# Side-chain changes in a nanobody directed at bacterial holo-[acyl-carrier-protein] synthase

The target is bacterial holo-[acyl-carrier-protein] synthase: MITGSGIDIVEIKRLQQAIERWGDAFLKKVFTDKELAYSQGKRYPLQHLAARFAAKEAVFKAFGTNPKLNFKDIEISNDSYGRPYCSIKENMSPILLSMSHSHEYAVASAIIQEKKR

The starting nanobody, numbered sequentially rather than by an antibody scheme, is: DVQLVESGGGLVQPGGSLRLSCAASGRTSSLGAMGWFRQAPGKEREFIGAIRVSDGSTYYALSEKGRFTISRDNSKNTLYLQMNSLRPEDTAVYYCAAQGLGLVYEPEFYEYWGQGTLVTVSS

Modelled complex:
């Protein structure tokens, strides 16, 4: 059973502007070290950061109003097949994640399912 | 640049309601989020919540049983805070803020701020 869903779109230029304005303070507040390292290893690091930002927003929205989460608590990774997934400390609910981007935008969707037993 | 002007503050009795408005002007097309903060005397500024401009989704950090509702009129670039069931503890200066990107928890990432409007809840 689906218990929540969220979708988000991020204009990559706006993320770039935030990074330019607040630098490391912004990056370290929003992204984990693993996410930063992954993106810096890519040809287009900003597109990968924007996709992760959109994914965090989508997950945040899927939990609804007033979640007890910070953006950094939602870690976005890729499996061995390149598929995105998220990890949240102490979360037992499966989260289905999908992401895409163009030159200008990144988009993500998240679906939260009932816990498996 | 973006300018934000709050209005609608004033004196209200406990249990009453008040709607605050925030008019945005200037380069408003660059905004990604708008939000409300408040600061009571002798306390740190508190984040109430925000709305994303692009899709109208809302986030509430300081939400007590849904007494406060954030909304936006896209045609007028106006942000609203509807406050119901007001209590003396809600007495504060209320601020409108905006940013180009939708980080909702941290006041340090909001770029534009209004001057604030005082809300006093007292008998």
């Amino acid at each position: 059973m689906i218990t929540g869903s969220g979708i988000d779109i991020v204009e990559i230029k706006r993320l770039q502007q935030a990074i330019e304005r607040w630098g490391d303070a912004f990056l370290k507040k929003v992204f984990t070290d693993k996410e930063l390292a992954y993106s810096q290893g890519k040809r287009y690091p900003l597109q990968h950061l924007a996709a992760r930002f959109a994914a965090k927003e989508a997950v945040f929205k899927a939990f609804g109003t007033n979640p007890k989460l910070n953006f950094k608590d939602i870690e976005i990774s890729n499996d061995s097949y390149g598929r995105p997934y998220c990890s949240i400390k102490e979360n037992m609910s499966p989260i289905l994640l999908s992401m895409s981007h163009s030159h200008e935008y990144a988009v993500a969707s998240a679906i939260i399912q009932e816990k498996k037993r | 640049d973006v300018q934000l002007v709050e209005s609608g503050g004033g004196l209200v009795q406990p249990g009453g309601s008040l709607r605050l408005s925030c008019a945005a002007s200037g380069r408003t097309s660059s905004l990604g989020a708008m939000g409300w903060f408040r600061q009571a005397p002798g306390k740190e500024r508190e984040f109430i919540g925000a709305i994303r401009v692009s899709d109208g989704s809302t986030y509430y950090a300081l939400s007590e049983k849904g007494r406060f509702t954030i909304s936006r009129d896209n045609s007028k670039n106006t942000l609203y805070l509807q406050m119901n069931s007001l209590r003396p503890e809600d007495t504060a200066v209320y601020y409108c803020a905006a940013q180009g990107l939708g980080l909702v928890y941290e006041p340090e990432f909001y770029e534009y701020w209004g001057q604030g409007t005082l809300v006093t809840v007292s008998s």

Every structure and outcome below is computed rather than measured, each effect coming from a comparison of predicted interfaces.

## Step 1: p.Phe109Tyr

Phe109, in the binder's CDR3 loop, rests against target Trp22, Phe26 and Lys29. Engineered into the starting design, p.Phe109Tyr greatly loosens predicted binding and is discarded. The variant has no reliable placement on the target. A plausible reason is that the added hydroxyl is costly to bury among largely nonpolar neighbours.

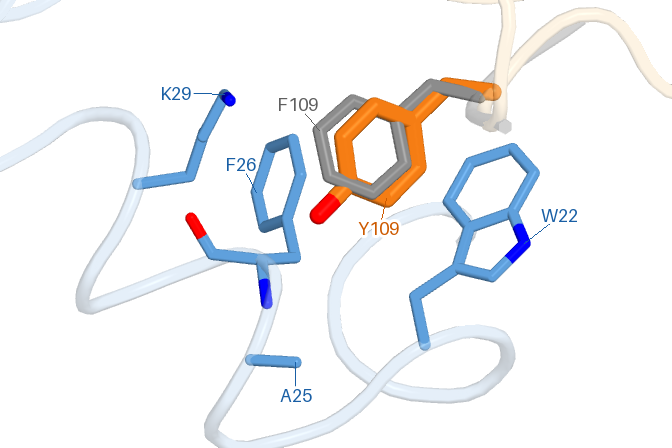
The p.Phe109Tyr site, with the old side chain in gray, the new one in orange, and target Trp22, Ala25, Phe26 and Lys29 in blue. These views use one predicted model apiece and draw its polar contacts as dashes; the text follows the consensus of the predictions, so the two can differ.

## Step 2: p.Asp55Tyr

Asp55 in CDR2 forms a salt bridge with target Lys61. If p.Asp55Tyr is applied, binding is predicted to rise, and the variant becomes the best design so far. The tyrosine gives up the bridge and lies against target Ile9. Elsewhere, binder Tyr105 gains a hydrogen bond to the backbone of target Phe71 and binder Glu108 pairs with target Lys29, while binder Leu101 and Leu103 lose some packing. The benefit may come from the new nonpolar contact, the CDR3 adjustments, or both.

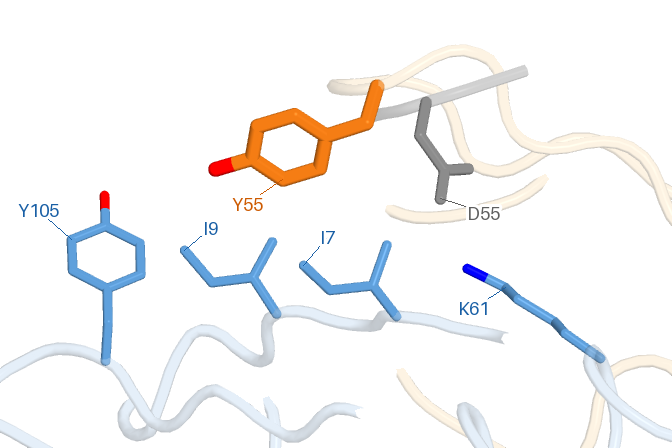
The p.Asp55Tyr change beside target Ile7, Ile9 and Lys61.

## Step 3: p.Arg52Ser

Arg52 in CDR2 makes a salt bridge with target Glu57. The computed effect of p.Arg52Ser on binding is unfavorable, so arginine stays. Serine makes no lasting contact, probably because it has neither the reach nor the charge to engage the glutamate.

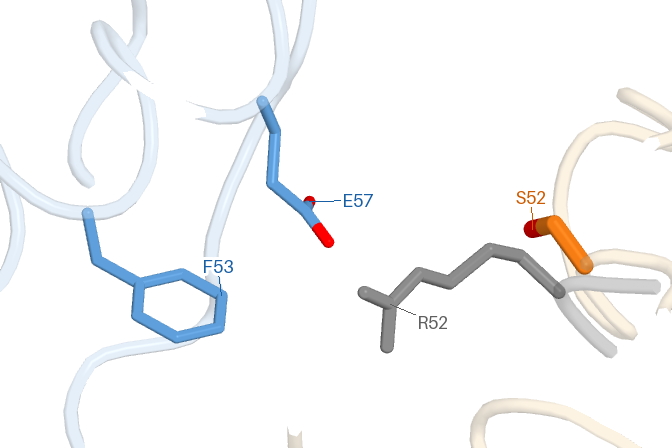
The p.Arg52Ser change with target Phe53 and Glu57.

## Step 4: p.Tyr105Arg/p.Glu106Asn/p.Glu111Val

In CDR3, Tyr105 contacts target Phe60 and Phe71, Glu106 pairs with target Lys29, and Glu111 pairs with target Arg21 while touching Trp22. Consider p.Tyr105Arg/p.Glu106Asn/p.Glu111Val, which worsens modelled binding and is dropped. The nanobody docks differently: Arg105 grazes target Asp24, Asn106 has no stable partner, and Val111 meets target Gln40. Losing acidic partners for the target's basic residues may undermine the original arrangement, although no single change can be blamed.

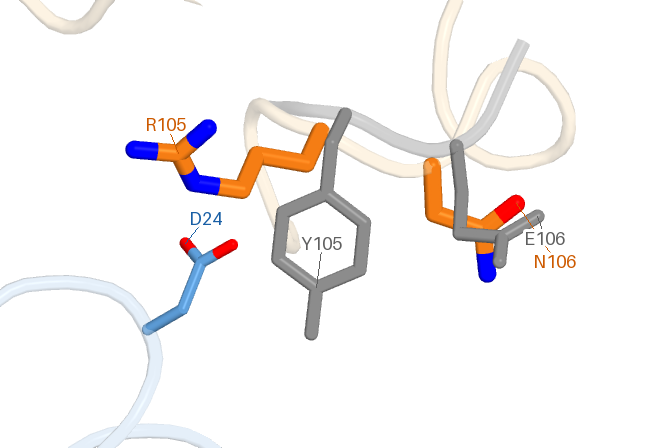
The p.Tyr105Arg/p.Glu106Asn changes with target Asp24, the old binder overlaid on the new pose.

## Step 5: p.Ser57Gly

Ser57 in CDR2 hydrogen-bonds to target Lys61. The thing to know about p.Ser57Gly is that it leaves the predicted interaction about as strong as before, and it is not adopted. Glycine has no persistent contact, which suggests that the serine's bond contributes little.

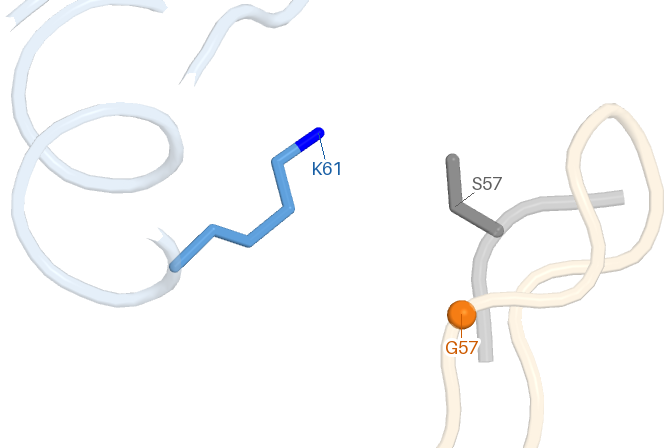
The p.Ser57Gly change next to target Lys61.

## Step 6: p.Leu31Ile/p.Tyr55Asp/p.Leu103Ile

The backbone of Leu31 in CDR1 hydrogen-bonds to target Arg14, Tyr55 in CDR2 touches target Ile9, and Leu103 in CDR3 sits against target Lys29, Val30 and Phe71. Introduced into the best design so far, p.Leu31Ile/p.Tyr55Asp/p.Leu103Ile tightens predicted binding, and all three changes are carried forward.

Ile31 only brushes target Arg14, the restored Asp55 regains target Lys61 despite lying near the like-charged target Asp8, and Ile103 keeps target Lys29 and Val30. Binder Glu108 and Glu111 lose their salt bridges. These contacts do not readily explain the gain, and the joint result does not show that aspartate itself is preferable at position 55.

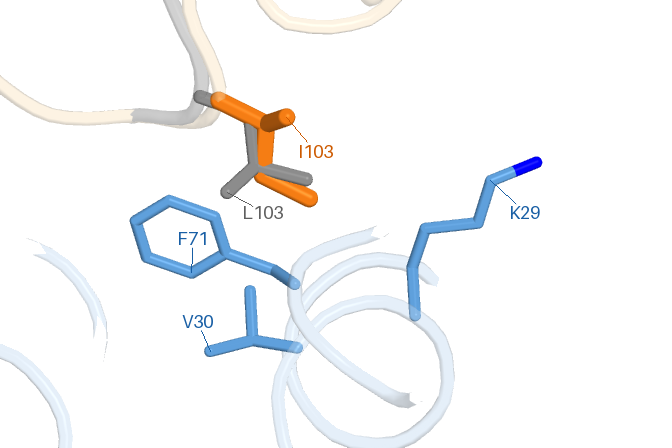
The p.Leu103Ile change among target Lys29, Val30 and Phe71.

## Step 7: p.Glu111Trp

Glu111 in CDR3 now leans on target Arg21. If p.Glu111Trp is applied, binding is expected to fall sharply, so glutamate is retained. No dependable binding arrangement emerges. The indole may be too bulky here, and it removes a charge that complements the arginine.

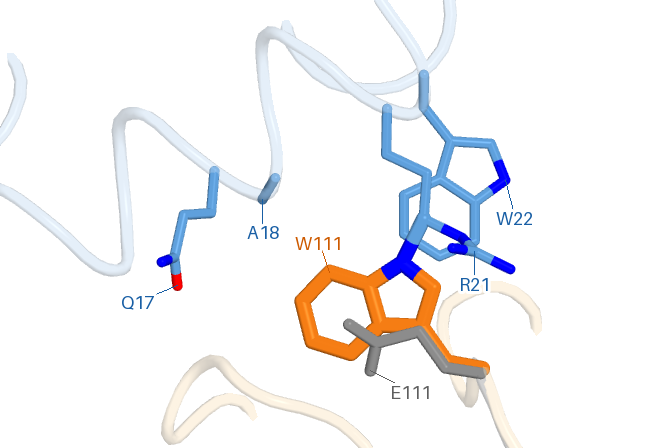
The p.Glu111Trp change with target Gln17, Ala18, Arg21 and Trp22.

## Step 8: p.Ser29Asp/p.Gly32Ser/p.Tyr110Phe

In CDR1, Ser29 hydrogen-bonds through its backbone to target Arg14, which Gly32 touches lightly; Tyr110 in CDR3 skims target Trp22. The predicted effect of p.Ser29Asp/p.Gly32Ser/p.Tyr110Phe is strongly unfavorable, and the set is rejected. Asp29 loses the backbone bond, Ser32 finds no regular partner, and Phe110 remains peripheral. Packing shifts around binder Leu101 and Ile103, and binder Tyr59 loses its bond to target Glu57. Altered loop shape could be responsible, but the contributions cannot be separated.

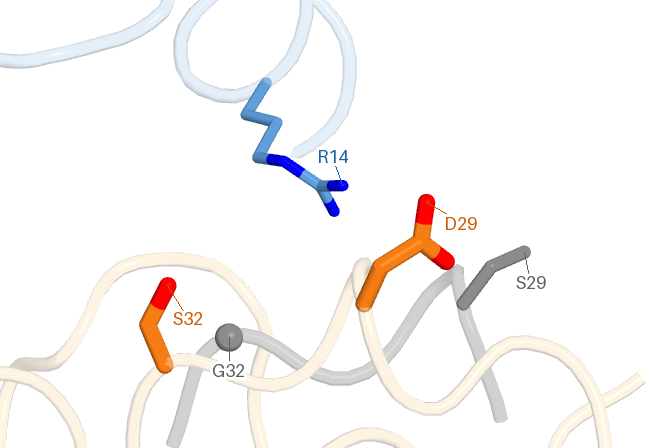
The p.Ser29Asp/p.Gly32Ser changes near target Arg14.

## Step 9: p.Gln99Asp/p.Glu106Asp/p.Pro107Glu

Of these CDR3 residues, only Glu106 consistently engages the target, through packing and a salt bridge with Lys29. Consider p.Gln99Asp/p.Glu106Asp/p.Pro107Glu, which greatly worsens computed binding and is set aside. The complex cannot be modelled with confidence. A shorter reach at 106, loss of the proline's rigidity and crowding of negative charges are all possible causes.

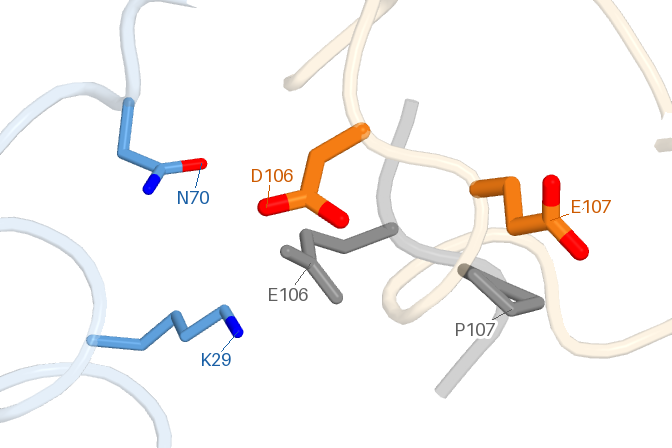
The p.Glu106Asp/p.Pro107Glu changes with target Lys29 and Asn70.

## Step 10: p.Tyr105Lys

Tyr105 in CDR3 lies against target Phe60 and hydrogen-bonds to the backbone of target Phe71. The main point about p.Tyr105Lys is that it greatly weakens the predicted interaction, so tyrosine stays. Lysine still reaches Phe60 but lacks the hydrogen bond, and contacts rearrange across all three binding loops. A flexible, charged chain is probably a poor substitute for a ring and hydroxyl on this aromatic surface.

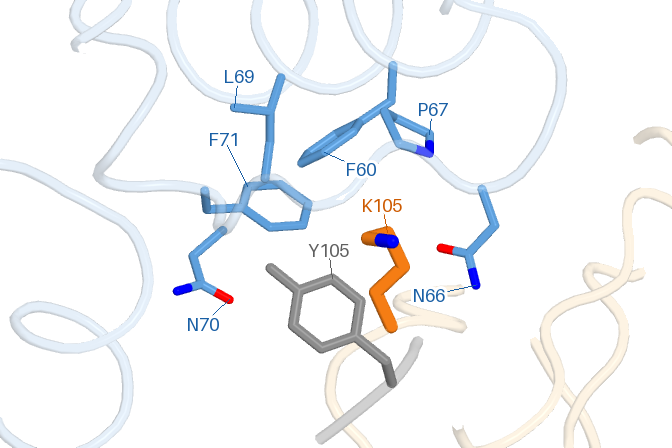
The p.Tyr105Lys change with target Phe60, Pro67, Asn70 and Phe71.

## Step 11: p.Ser29Phe/p.Arg52Gln/p.Leu101Tyr

Binder Ser29 bonds to target Arg14, binder Arg52 pairs with target Glu57, and Leu101 in CDR3 nestles among target Arg14, Leu15 and Phe53. Built into the best design so far, p.Ser29Phe/p.Arg52Gln/p.Leu101Tyr severely loosens modelled binding and is discarded. Phe29 disengages, Gln52 offers Glu57 a hydrogen bond in place of the salt bridge, and Tyr101 keeps the leucine's neighbours. A cost from the lost charge would agree with step 3, though either new ring may also contribute.

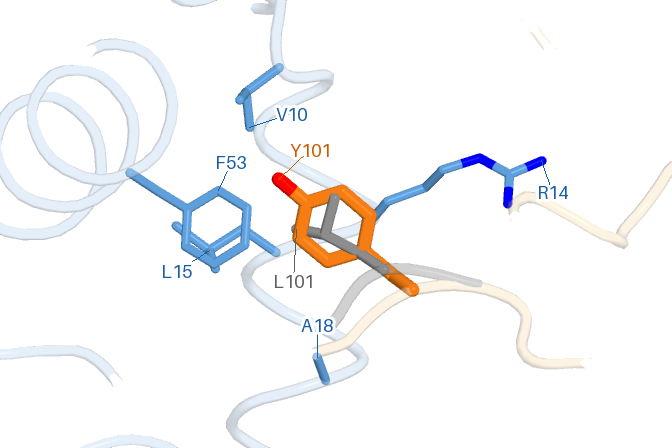
The p.Leu101Tyr change among target Val10, Arg14, Leu15, Ala18 and Phe53.

## Step 12: p.Tyr59Met

Tyr59 in CDR2 hydrogen-bonds to target Glu57 and rests on target Phe60. If p.Tyr59Met is applied, predicted binding goes up, making this the best design so far. Methionine forgoes the hydrogen bond but touches both Phe60 and Pro67 of the target. Binder Arg52, Gly100 and Tyr105 add contacts with target Lys61, Arg14 and Phe71, respectively. The pliable, nonpolar chain may fit better between target helix and loop, letting the wider interface settle.

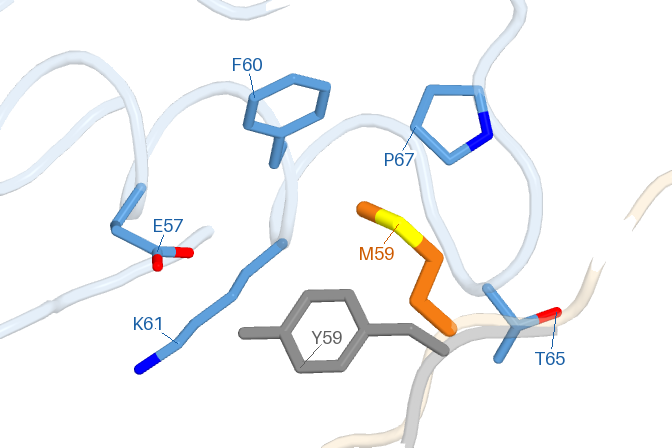
The p.Tyr59Met change with target Glu57, Phe60, Lys61, Thr65 and Pro67.

## Step 13: p.Gly32Glu

Gly32 in CDR1 makes only glancing contact with target Arg14. The computed effect of p.Gly32Glu on binding is essentially null, and glycine is kept. Glutamate lies along Arg14 and forms a salt bridge, but binder Gly100 loses its backbone bond to that arginine, so the gain and loss may cancel.

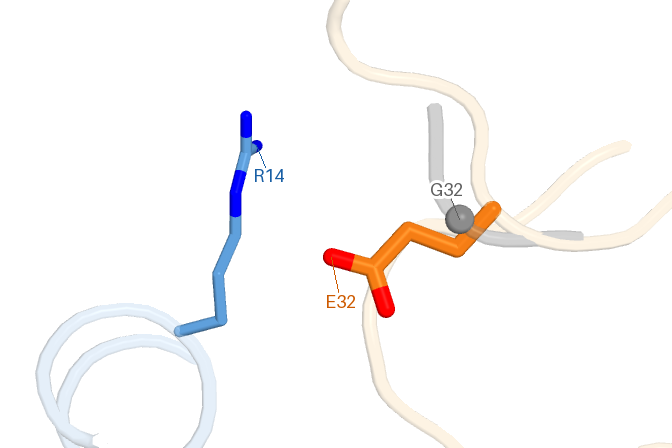
The p.Gly32Glu change beside target Arg14.

## Step 14: p.Phe109Asp

Binder Phe109 now sits among Trp22, Ala25, Phe26 and Lys29, on a helical part of the target. Consider p.Phe109Asp, which drastically worsens predicted binding and is rejected. The variant finds no convincing pose, probably because a small, charged group cannot replace the ring's nonpolar packing.

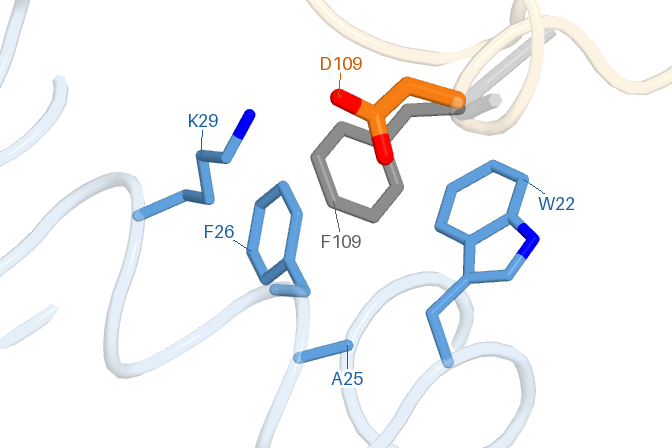
The p.Phe109Asp variant overlaid on the earlier design's pose, with target Trp22, Ala25, Phe26 and Lys29.

## Step 15: p.Phe109Met

Here the same binder ring, seated against target Trp22, Ala25, Phe26 and Lys29, gives way to a nonpolar chain. The thing to know about p.Phe109Met is that it greatly weakens the modelled interaction, so it is not kept. Methionine retains Phe26 and Lys29 but loses Trp22 and Ala25. Hydrophobicity alone seems insufficient without the ring's broad, flat shape.

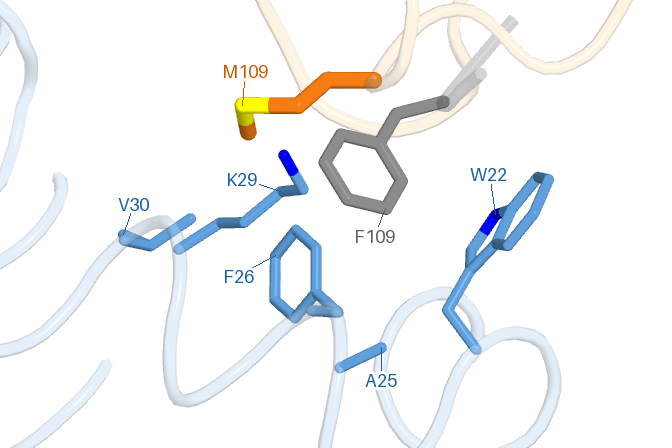
The p.Phe109Met change with target Trp22, Ala25, Phe26, Lys29 and Val30.

## Step 16: p.Ile103Leu/p.Phe109His/p.Tyr110Phe

In CDR3, Ile103 contacts target Lys29, Val30 and Phe71, Phe109 occupies its site by target Trp22 and Phe26, and Tyr110 just reaches that tryptophan. Engineered together, p.Ile103Leu/p.Phe109His/p.Tyr110Phe sharply loosens predicted binding and is dropped. The binder's position is too uncertain to assign contacts. The more polar histidine is a reasonable suspect given the other results at 109, but this step does not isolate it.

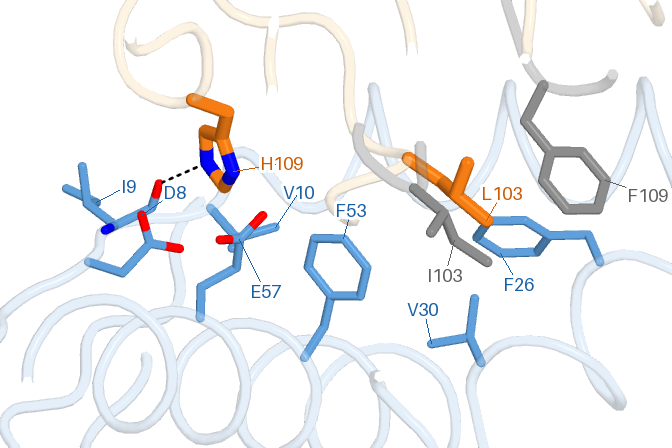
The p.Ile103Leu/p.Phe109His changes with target residues including Ile9, Phe26, Val30 and Phe53.

## Step 17: p.Thr58Ser

Thr58 in CDR2 brushes the target loop at Gly64 and Thr65. If p.Thr58Ser is applied, binding is expected to stay roughly flat, and threonine remains. Serine makes the same faint contacts, suggesting that the methyl group matters little.

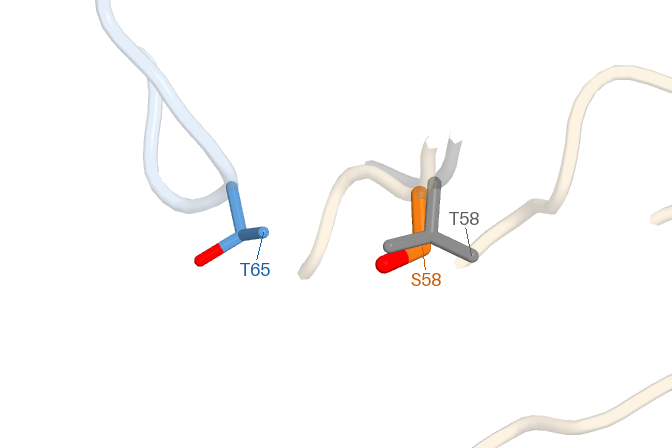
The p.Thr58Ser change near target Thr65.

## Step 18: p.Ser30Asp

Ser30 in CDR1 hydrogen-bonds through its backbone to target Arg14. The predicted effect of p.Ser30Asp is about neutral, and the change is not carried forward. Aspartate preserves the bond, presumably because a main-chain contact depends little on this side chain.

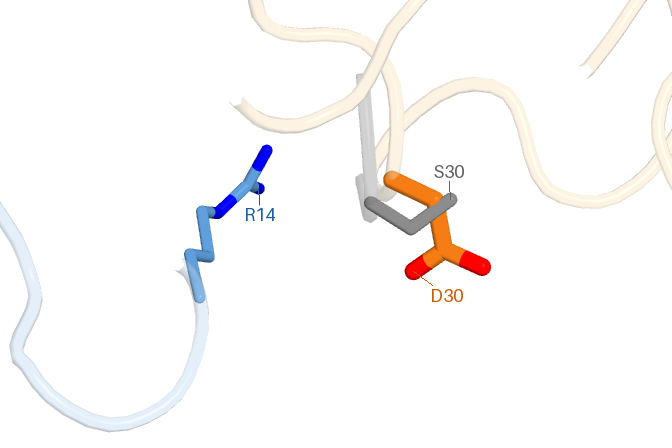
The p.Ser30Asp change beside target Arg14.

## The design carrying p.Leu31Ile/p.Tyr59Met/p.Leu103Ile

The best design overall comes from step 12. It is predicted to bind far better than the starting nanobody, and its interface is modelled with confidence.

Its sequence is: DVQLVESGGGLVQPGGSLRLSCAASGRTSSIGAMGWFRQAPGKEREFIGAIRVSDGSTMYALSEKGRFTISRDNSKNTLYLQMNSLRPEDTAVYYCAAQGLGIVYEPEFYEYWGQGTLVTVSS

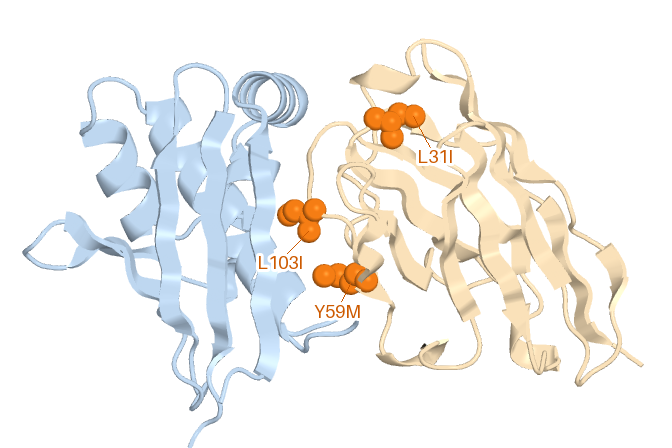
The whole final complex, with the target in pale blue, the binder in pale orange, and side chains that differ from the start as orange spheres.

## What the predictions favor

The predictions favor a CDR3 that lays nonpolar side chains against the target's helices. The clearest preference is for phenylalanine at binder position 109, against target Trp22, Ala25, Phe26 and Lys29. Tyrosine suits position 105, where it both contacts target Phe71 and bonds to its backbone. Binder Leu101 and Ile103 supply aliphatic packing, though neither position is varied alone. In CDR2, methionine is preferred to tyrosine at 59, beside target Phe60 and Pro67.

Around this core, the favored design matches charges: binder Arg52 pairs with target Glu57, binder Glu106 and Glu108 pair with target Lys29, and binder Glu111 lies against target Arg21. Position 55 accommodates either aspartate facing target Lys61 or tyrosine facing target Ile9. Backbone groups at binder positions 29, 30 and 100 hold target Arg14, while framework Tyr60 and Leu62 meet the target loop from Thr65 to Lys68.

The predictions argue against replacing binder Phe109, even with tyrosine, and against removing the charge at 52, placing a basic residue at 105 or putting tryptophan at 111. They offer little reward for the single changes tried at 30, 32, 57 and 58, even when one adds a salt bridge.